# Designing a minibinder against the bacterial toxin CcdB

Target, CcdB: MSQFTLYKNKDKSSAKTYPYFVNVQSDLLDNLNTRLVIPLTPIDLLDKKAPSHLCPTIHIDEGDFVMLTQQMTSVPVKILTDPVNELSTFRNEIIAAIDFLVTGI

Starting binder: SKIEEIIKAMLKLLEKAKEAKEKADKDGDPDSTISPILEATRELNEVIEKNGGGDYYFLFFIFIILLDILFNKN

A model of the two together, with the target as the first chain:
């Protein structure tokens, strides 16, 4: 499970709001039993307030989503079992959003 | 104090995450940890924002590290 792989959320109670997670953890840390992930939410579920820099829009074959960078969290690797896409083409936007979360720039 | 209030919330949310992990392990259903983890993360962010925001975001990363330790122990 490599960095920027998109995984389907298999938890039925949260999957409608957060259908996918993106792994943002460096591949250098593959020996850990957890992964740092950011949830994606469908753009249609968002209110009138979708910040672009912190929360980039991701347009992929699965649909249109917003990455909720402020909801970044650590999950066990054993829940990341259904890879559905690779977001490597969004690497610069994802890294910029994480930098903005940490530094505010 | 504001930092004491954030730490109290953090410890309560870690206990909830531990309970969710124990239940998920018992039931053989690791996916059931996802909703409690996301809720705990969101609730902690709300407490941090309520108590001063940016100056206390290092506690959010400490919380993420503690979740990592919890899930790596067994």
């Amino acid at each position: 499970m490599s960095q920027f792989t998109l995984y389907k959320n298999k938890d039925k109670s949260s999957a409608k709001t957060y259908p996918y997670f993106v792994n943002v953890q460096s591949d250098l840390l593959d020996n850990l039993n957890t992964r740092l992930v950011i949830p994606l939410t469908p753009i249609d579920l968002l209110d009138k307030k979708a910040p672009s820099h912190l929360c980039p829009t991701i347009h992929i074959d699965e649909g249109d989503f917003v990455m909720l960078t402020q909801q970044m969290t650590s999950v066990p690797v054993k829940i990341l079992t259904d890879p559905v896409n690779e977001l490597s083409t969004f690497r610069n936007e994802i890294i910029a959003a994480i930098d903005f979360l940490v530094t505010g720039i | 104090s504001k930092i004491e209030e954030i730490i109290k919330a953090m410890l309560k949310l870690l206990e909830k995450a531990k309970e969710a992990k124990e239940k998920a392990d018992k039931d053989g259903d690791p996916d059931s940890t996802i909703s409690p983890i996301l809720e705990a993360t969101r609730e902690l962010n709300e407490v941090i924002e309520k108590n001063g925001g940016g100056d206390y975001y290092f506690l959010f990363f400490i919380f993420i590290i503690l979740l990592d330790i919890l899930f790596n122990k067994n």

Every structure here is predicted, and every verdict on binding is computed from those models rather than measured.

## The aromatic patch and the edges of the site

Trial 1. Binder L38, in helix 2, rests against target Y18 and F21. In helix 3, D68 hydrogen-bonds to target T34 and F71 lies against target P76. What does L38→E/D68→M/F71→Y do?

Prediction: The variant underperforms the starting design in silico and cannot be placed reliably. A charge beside aromatic rings may be costly, but no substitution can be singled out.

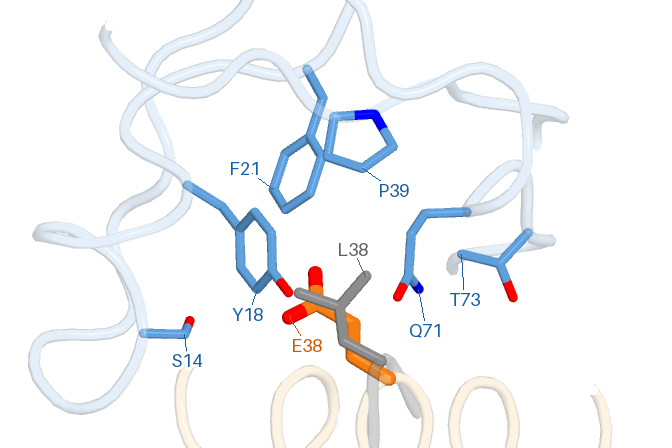
L38→E, laid onto the earlier pose near target Y18 and F21, with the old side chain gray, the new one orange and target residues blue. Throughout, dashed lines are the polar contacts of just the one model drawn; a bond that most other predictions lack is treated as absent in the text.

Trial 2. Binder R42 leans on target Q71, while binder N72 hydrogen-bonds to target N33. How does R42→Q/N72→E fare?

Prediction: The modelled interface improves, making this the reference, the design that later trials build on and are compared with. Q42 only grazes target Y18 and Q71, and E72 target N33. The gain may lie elsewhere, as binder L38 now reaches target T73 and binder I64 target S74.

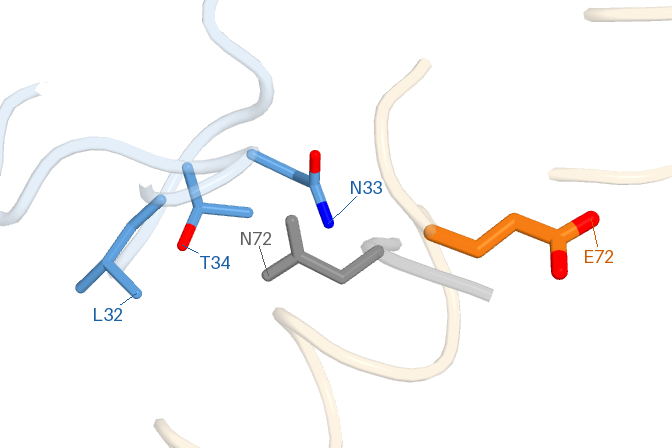
N72→E beside target L32, N33 and T34.

Trial 3. Binder L38 now touches target Y18, F21 and T73. Can L38→I fill the same space?

Prediction: Predicted affinity decreases, and no dependable pose emerges. Isoleucine is equally hydrophobic but branches nearer the backbone, so shape probably matters here.

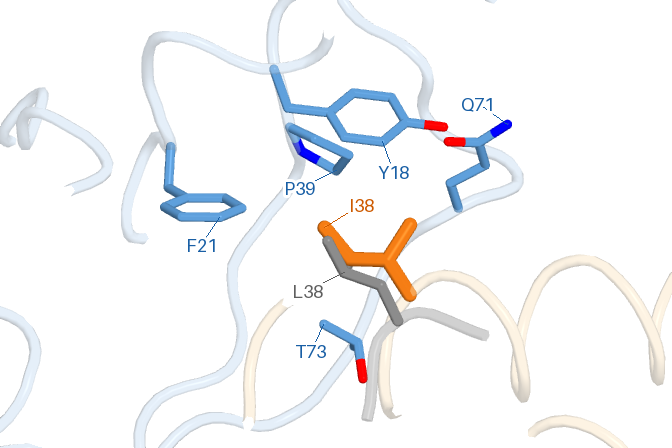
L38→I near target Y18, F21 and T73.

Trial 4. What about L38→K, against those same target residues?

Prediction: The modelled interface deteriorates sharply, again with no trustworthy placement. Lysine would likely bury a charge where leucine offers a fitted, nonpolar surface.

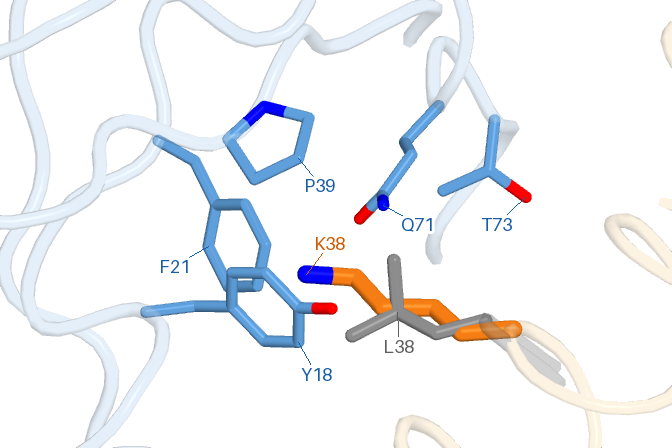
L38→K, laid onto the earlier pose near target Y18, F21 and T73.

Trial 5. Binder S32, in helix 2, just brushes target D11. Does S32→Q matter?

Prediction: Predicted affinity is essentially unchanged, so S32 stays. Q32 finds no lasting partner. Other binder contacts loosen at target N9 and D11 and form at V75 and L101, perhaps cancelling out.

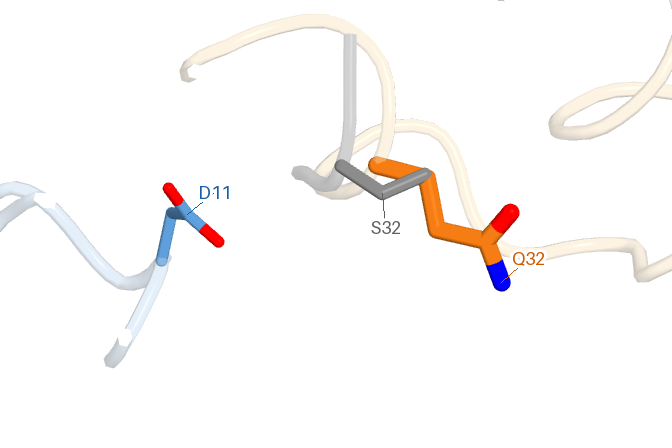
S32→Q near target D11.

## Along the target strand and its neighboring loop

Trial 6. Binder I64, in helix 3, sits against target L36, T73 and S74. What follows from I64→V?

Prediction: The two perform alike in silico, and I64 is kept. Valine gives up target T73 but retains L36 and S74, apparently enough nonpolar contact.

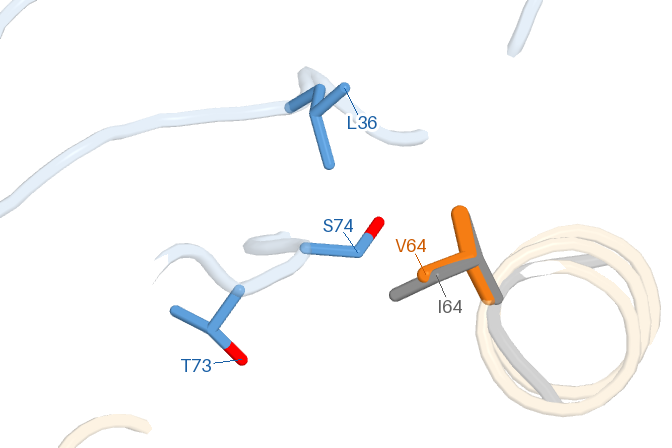
I64→V with target L36, T73 and S74.

Trial 7. Binder F71 covers target T34 and P76. How does F71→I compare?

Prediction: This is expected to be a weaker binder, and its pose is uncertain. Isoleucine's branching near the backbone may suit this spot poorly.

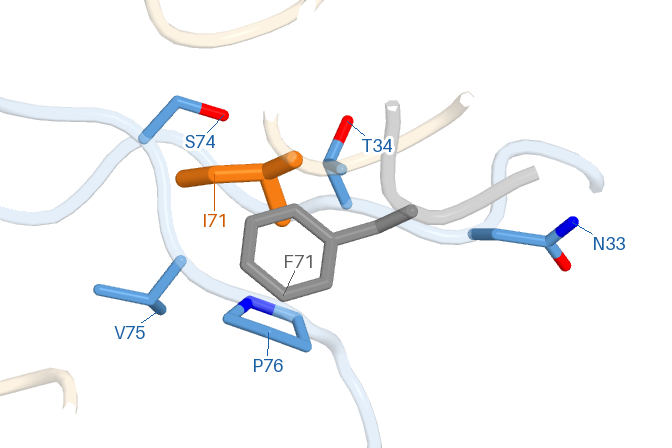
F71→I near target T34, V75 and P76.

Trial 8. Binder F60, in helix 3, lies against target M72. What happens with F60→H?

Prediction: Predicted affinity increases, and H60 joins the reference. Histidine hydrogen-bonds to the backbone of target M72, and binder Y57 gains a bond to that of target Q70. A ring with polar nitrogens plausibly suits this loop's available backbone groups.

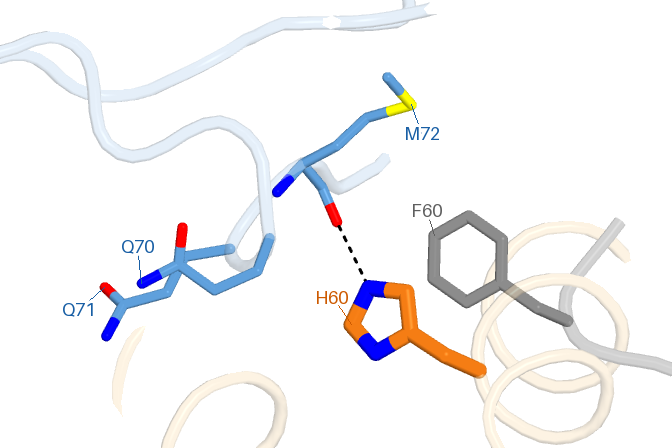
F60→H beside target Q70, Q71 and M72.

Trial 9. Binder D68 hydrogen-bonds to target T34 and S74. What does D68→S change?

Prediction: The variant outperforms the reference in silico and replaces it. Serine keeps the bond to target S74, while binder E72 picks up the backbone of target T34. A small, neutral hydroxyl may be easier to bury than a carboxylate, and would not repel E72.

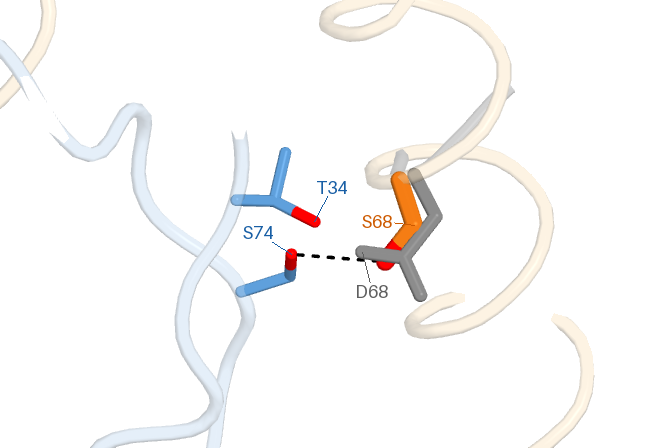
D68→S with target T34 and S74.

Trial 10. Binder Q42 now hydrogen-bonds to target Y18. Does Q42→Y make a difference?

Prediction: The modelled interface holds level, and Q42 remains. Tyrosine merely skims target Y18 and Q71, suggesting the hydrogen bond is dispensable.

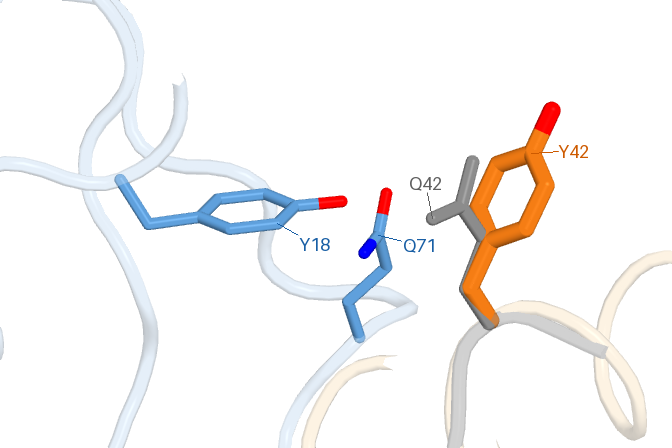
Q42→Y near target Y18 and Q71.

Trial 11. Binder H60 bonds to the backbone of target M72, and binder F71 contacts target T34 and P76. How does H60→N/F71→I fare?

Prediction: Predicted affinity decreases steeply. N60 loses the bond and hardly reaches target Q70, while I71 contacts target T34, V75 and P76. Since F71→I was unfavorable alone, both substitutions may contribute.

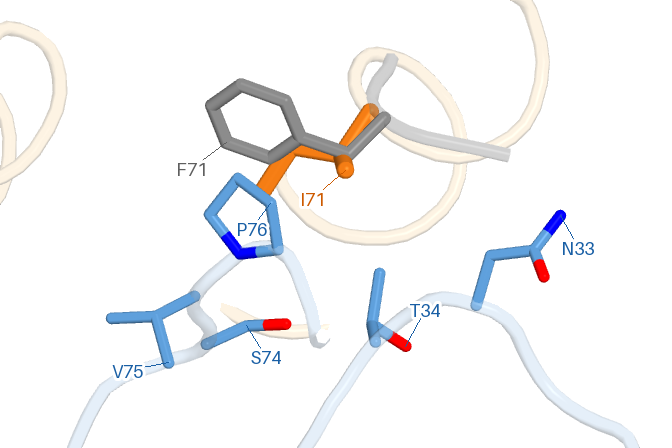
F71→I against target T34, V75 and P76.

Trial 12. Binder I64 now nestles against target L36, M72 and T73. What does the polar substitution I64→N bring?

Prediction: The modelled interface deteriorates. Asparagine forms hydrogen bonds to target T73 and S74, but binder S68 loses its bond to target S74, and binder E72 its bond to target T34. The new bonds probably fail to repay burying an amide where isoleucine or valine fits.

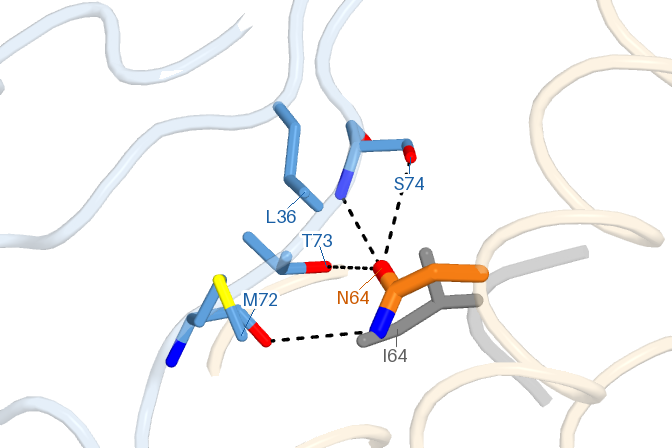
I64→N among target L36, M72, T73 and S74.

## Helix 3 and its surroundings

Trial 13. Binder F61 rests on L101 and V102 in a target helix. What is the effect of F61→L?

Prediction: Predicted affinity holds steady, and F61 is retained. Leucine makes only glancing contact with target M72 and V102, so the ring's close fit seems unnecessary.

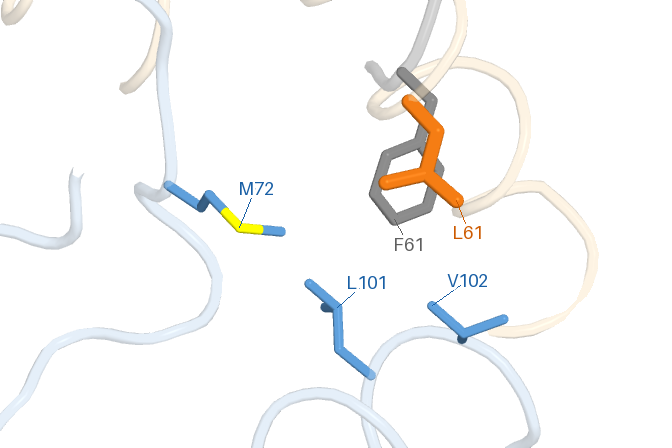
F61→L near target M72, L101 and V102.

Trial 14. Could H60→S preserve the binder's hydrogen bond to the backbone of target M72?

Prediction: The variant underperforms in silico. S60 has no consistent contact with the target. Like asparagine, it probably lacks the reach to serve where histidine does.

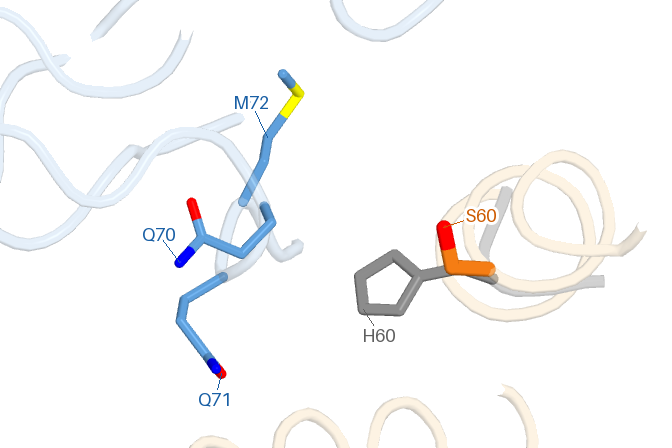
H60→S near target Q70, Q71 and M72.

Trial 15. Binder D55, in a loop, has no stable target partner. Binder Y57 bonds to the backbone of target Q70 and touches L101, while binder F71 meets target T34 and P76. What comes of D55→K/Y57→Q/F71→L?

Prediction: Expected to be a much stronger binder, this becomes the reference. K55 stays clear of the target and Q57 only brushes target L101, whereas L71 spreads across target T34, S74, V75 and P76. Leucine may fit this strand surface better than phenylalanine or isoleucine, though the credit cannot be divided among the substitutions.

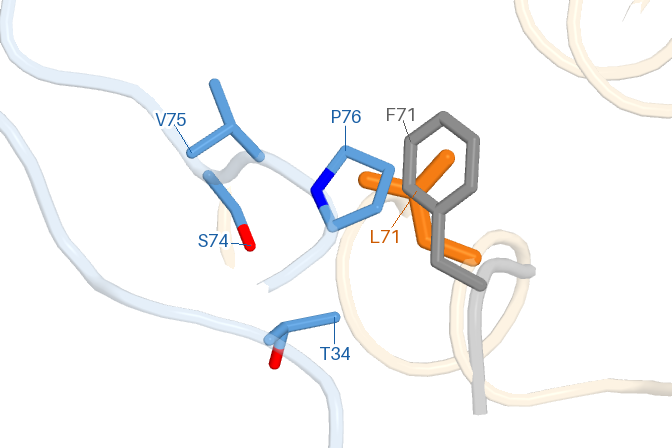
F71→L against target T34, S74, V75 and P76.

Trial 16. Binder Q42 contacts target Q71, and binder Q57 grazes target L101. Binder E72 lies against target L32 and hydrogen-bonds to both side chain and backbone of N33 and T34. How does Q42→N/Q57→M/E72→I perform?

Prediction: The modelled interface deteriorates severely. N42 still touches target Q71 and M57 meets target Q70, but I72 keeps only target L32. Losing glutamate's hydrogen bonds is a plausible cause, though not an isolated one, and binder L38 also parts from target F21.

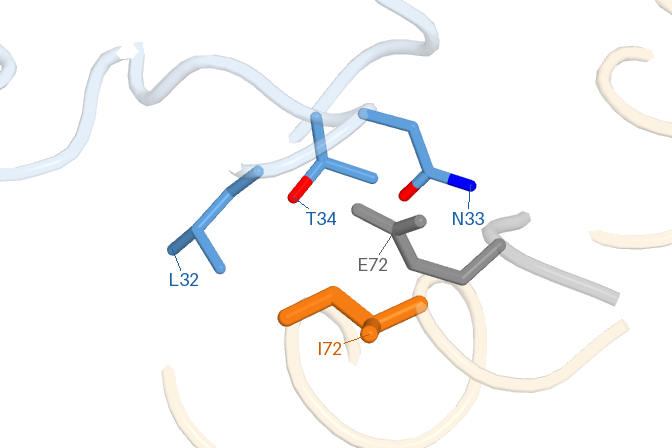
E72→I beside target L32, N33 and T34.

Trial 17. Binder D31, in helix 2, sits against target K10. What does removing its charge with D31→N do?

Prediction: Expected binding strength is about the same, so D31 stays. Asparagine still touches target K10, suggesting that the charge contributes little.

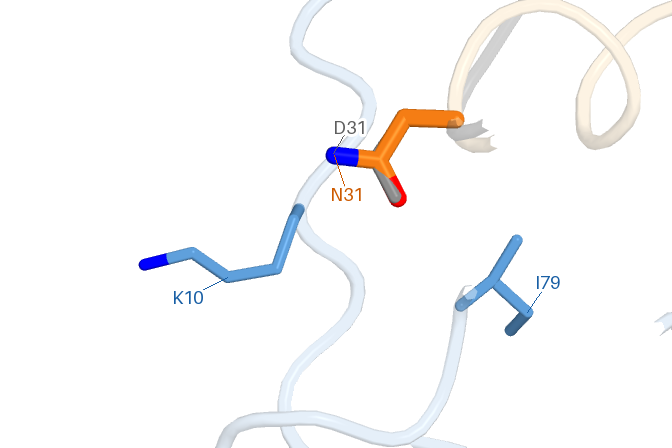
D31→N near target K10 and I79.

## What CcdB wants from a binder

The best design overall comes from trial 15 and far outperforms the start in silico, with a confidently modelled interface. It carries R42→Q/D55→K/Y57→Q/F60→H/D68→S/F71→L/N72→E.

Final binder: SKIEEIIKAMLKLLEKAKEAKEKADKDGDPDSTISPILEATQELNEVIEKNGGGKYQFLHFIFIILLSILLEKN

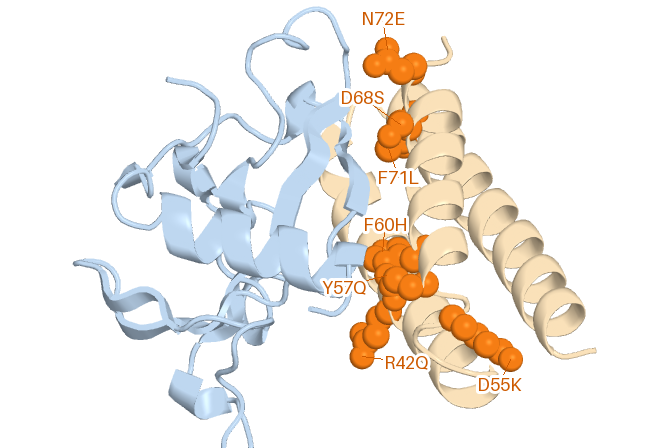
The final complex, with the target pale blue, the binder pale orange and side chains that differ from the start as orange spheres.

The predictions favor nonpolar side chains of the right shape at the center of the interface. Binder position 38 prefers leucine against target Y18 and F21, and position 64 takes isoleucine or valine against target L36. At position 71, the best design lays leucine across the target strand from S74 to P76. Binder I34, I37, T41 and N45 also make contacts, but are never varied.

Around this core, the models favor well-placed polar groups: histidine at binder position 60 for the backbone of target M72, serine at 68 for target S74, and probably glutamate at 72 for target N33 and T34. Binder positions 31, 32, 42 and 61 tolerate the single substitutions tried.

The predictions argue against lysine at binder position 38, isoleucine at 38 or 71, a short side chain at 60 and asparagine at 64, where extra hydrogen bonds do not appear to make up for a nonpolar fit.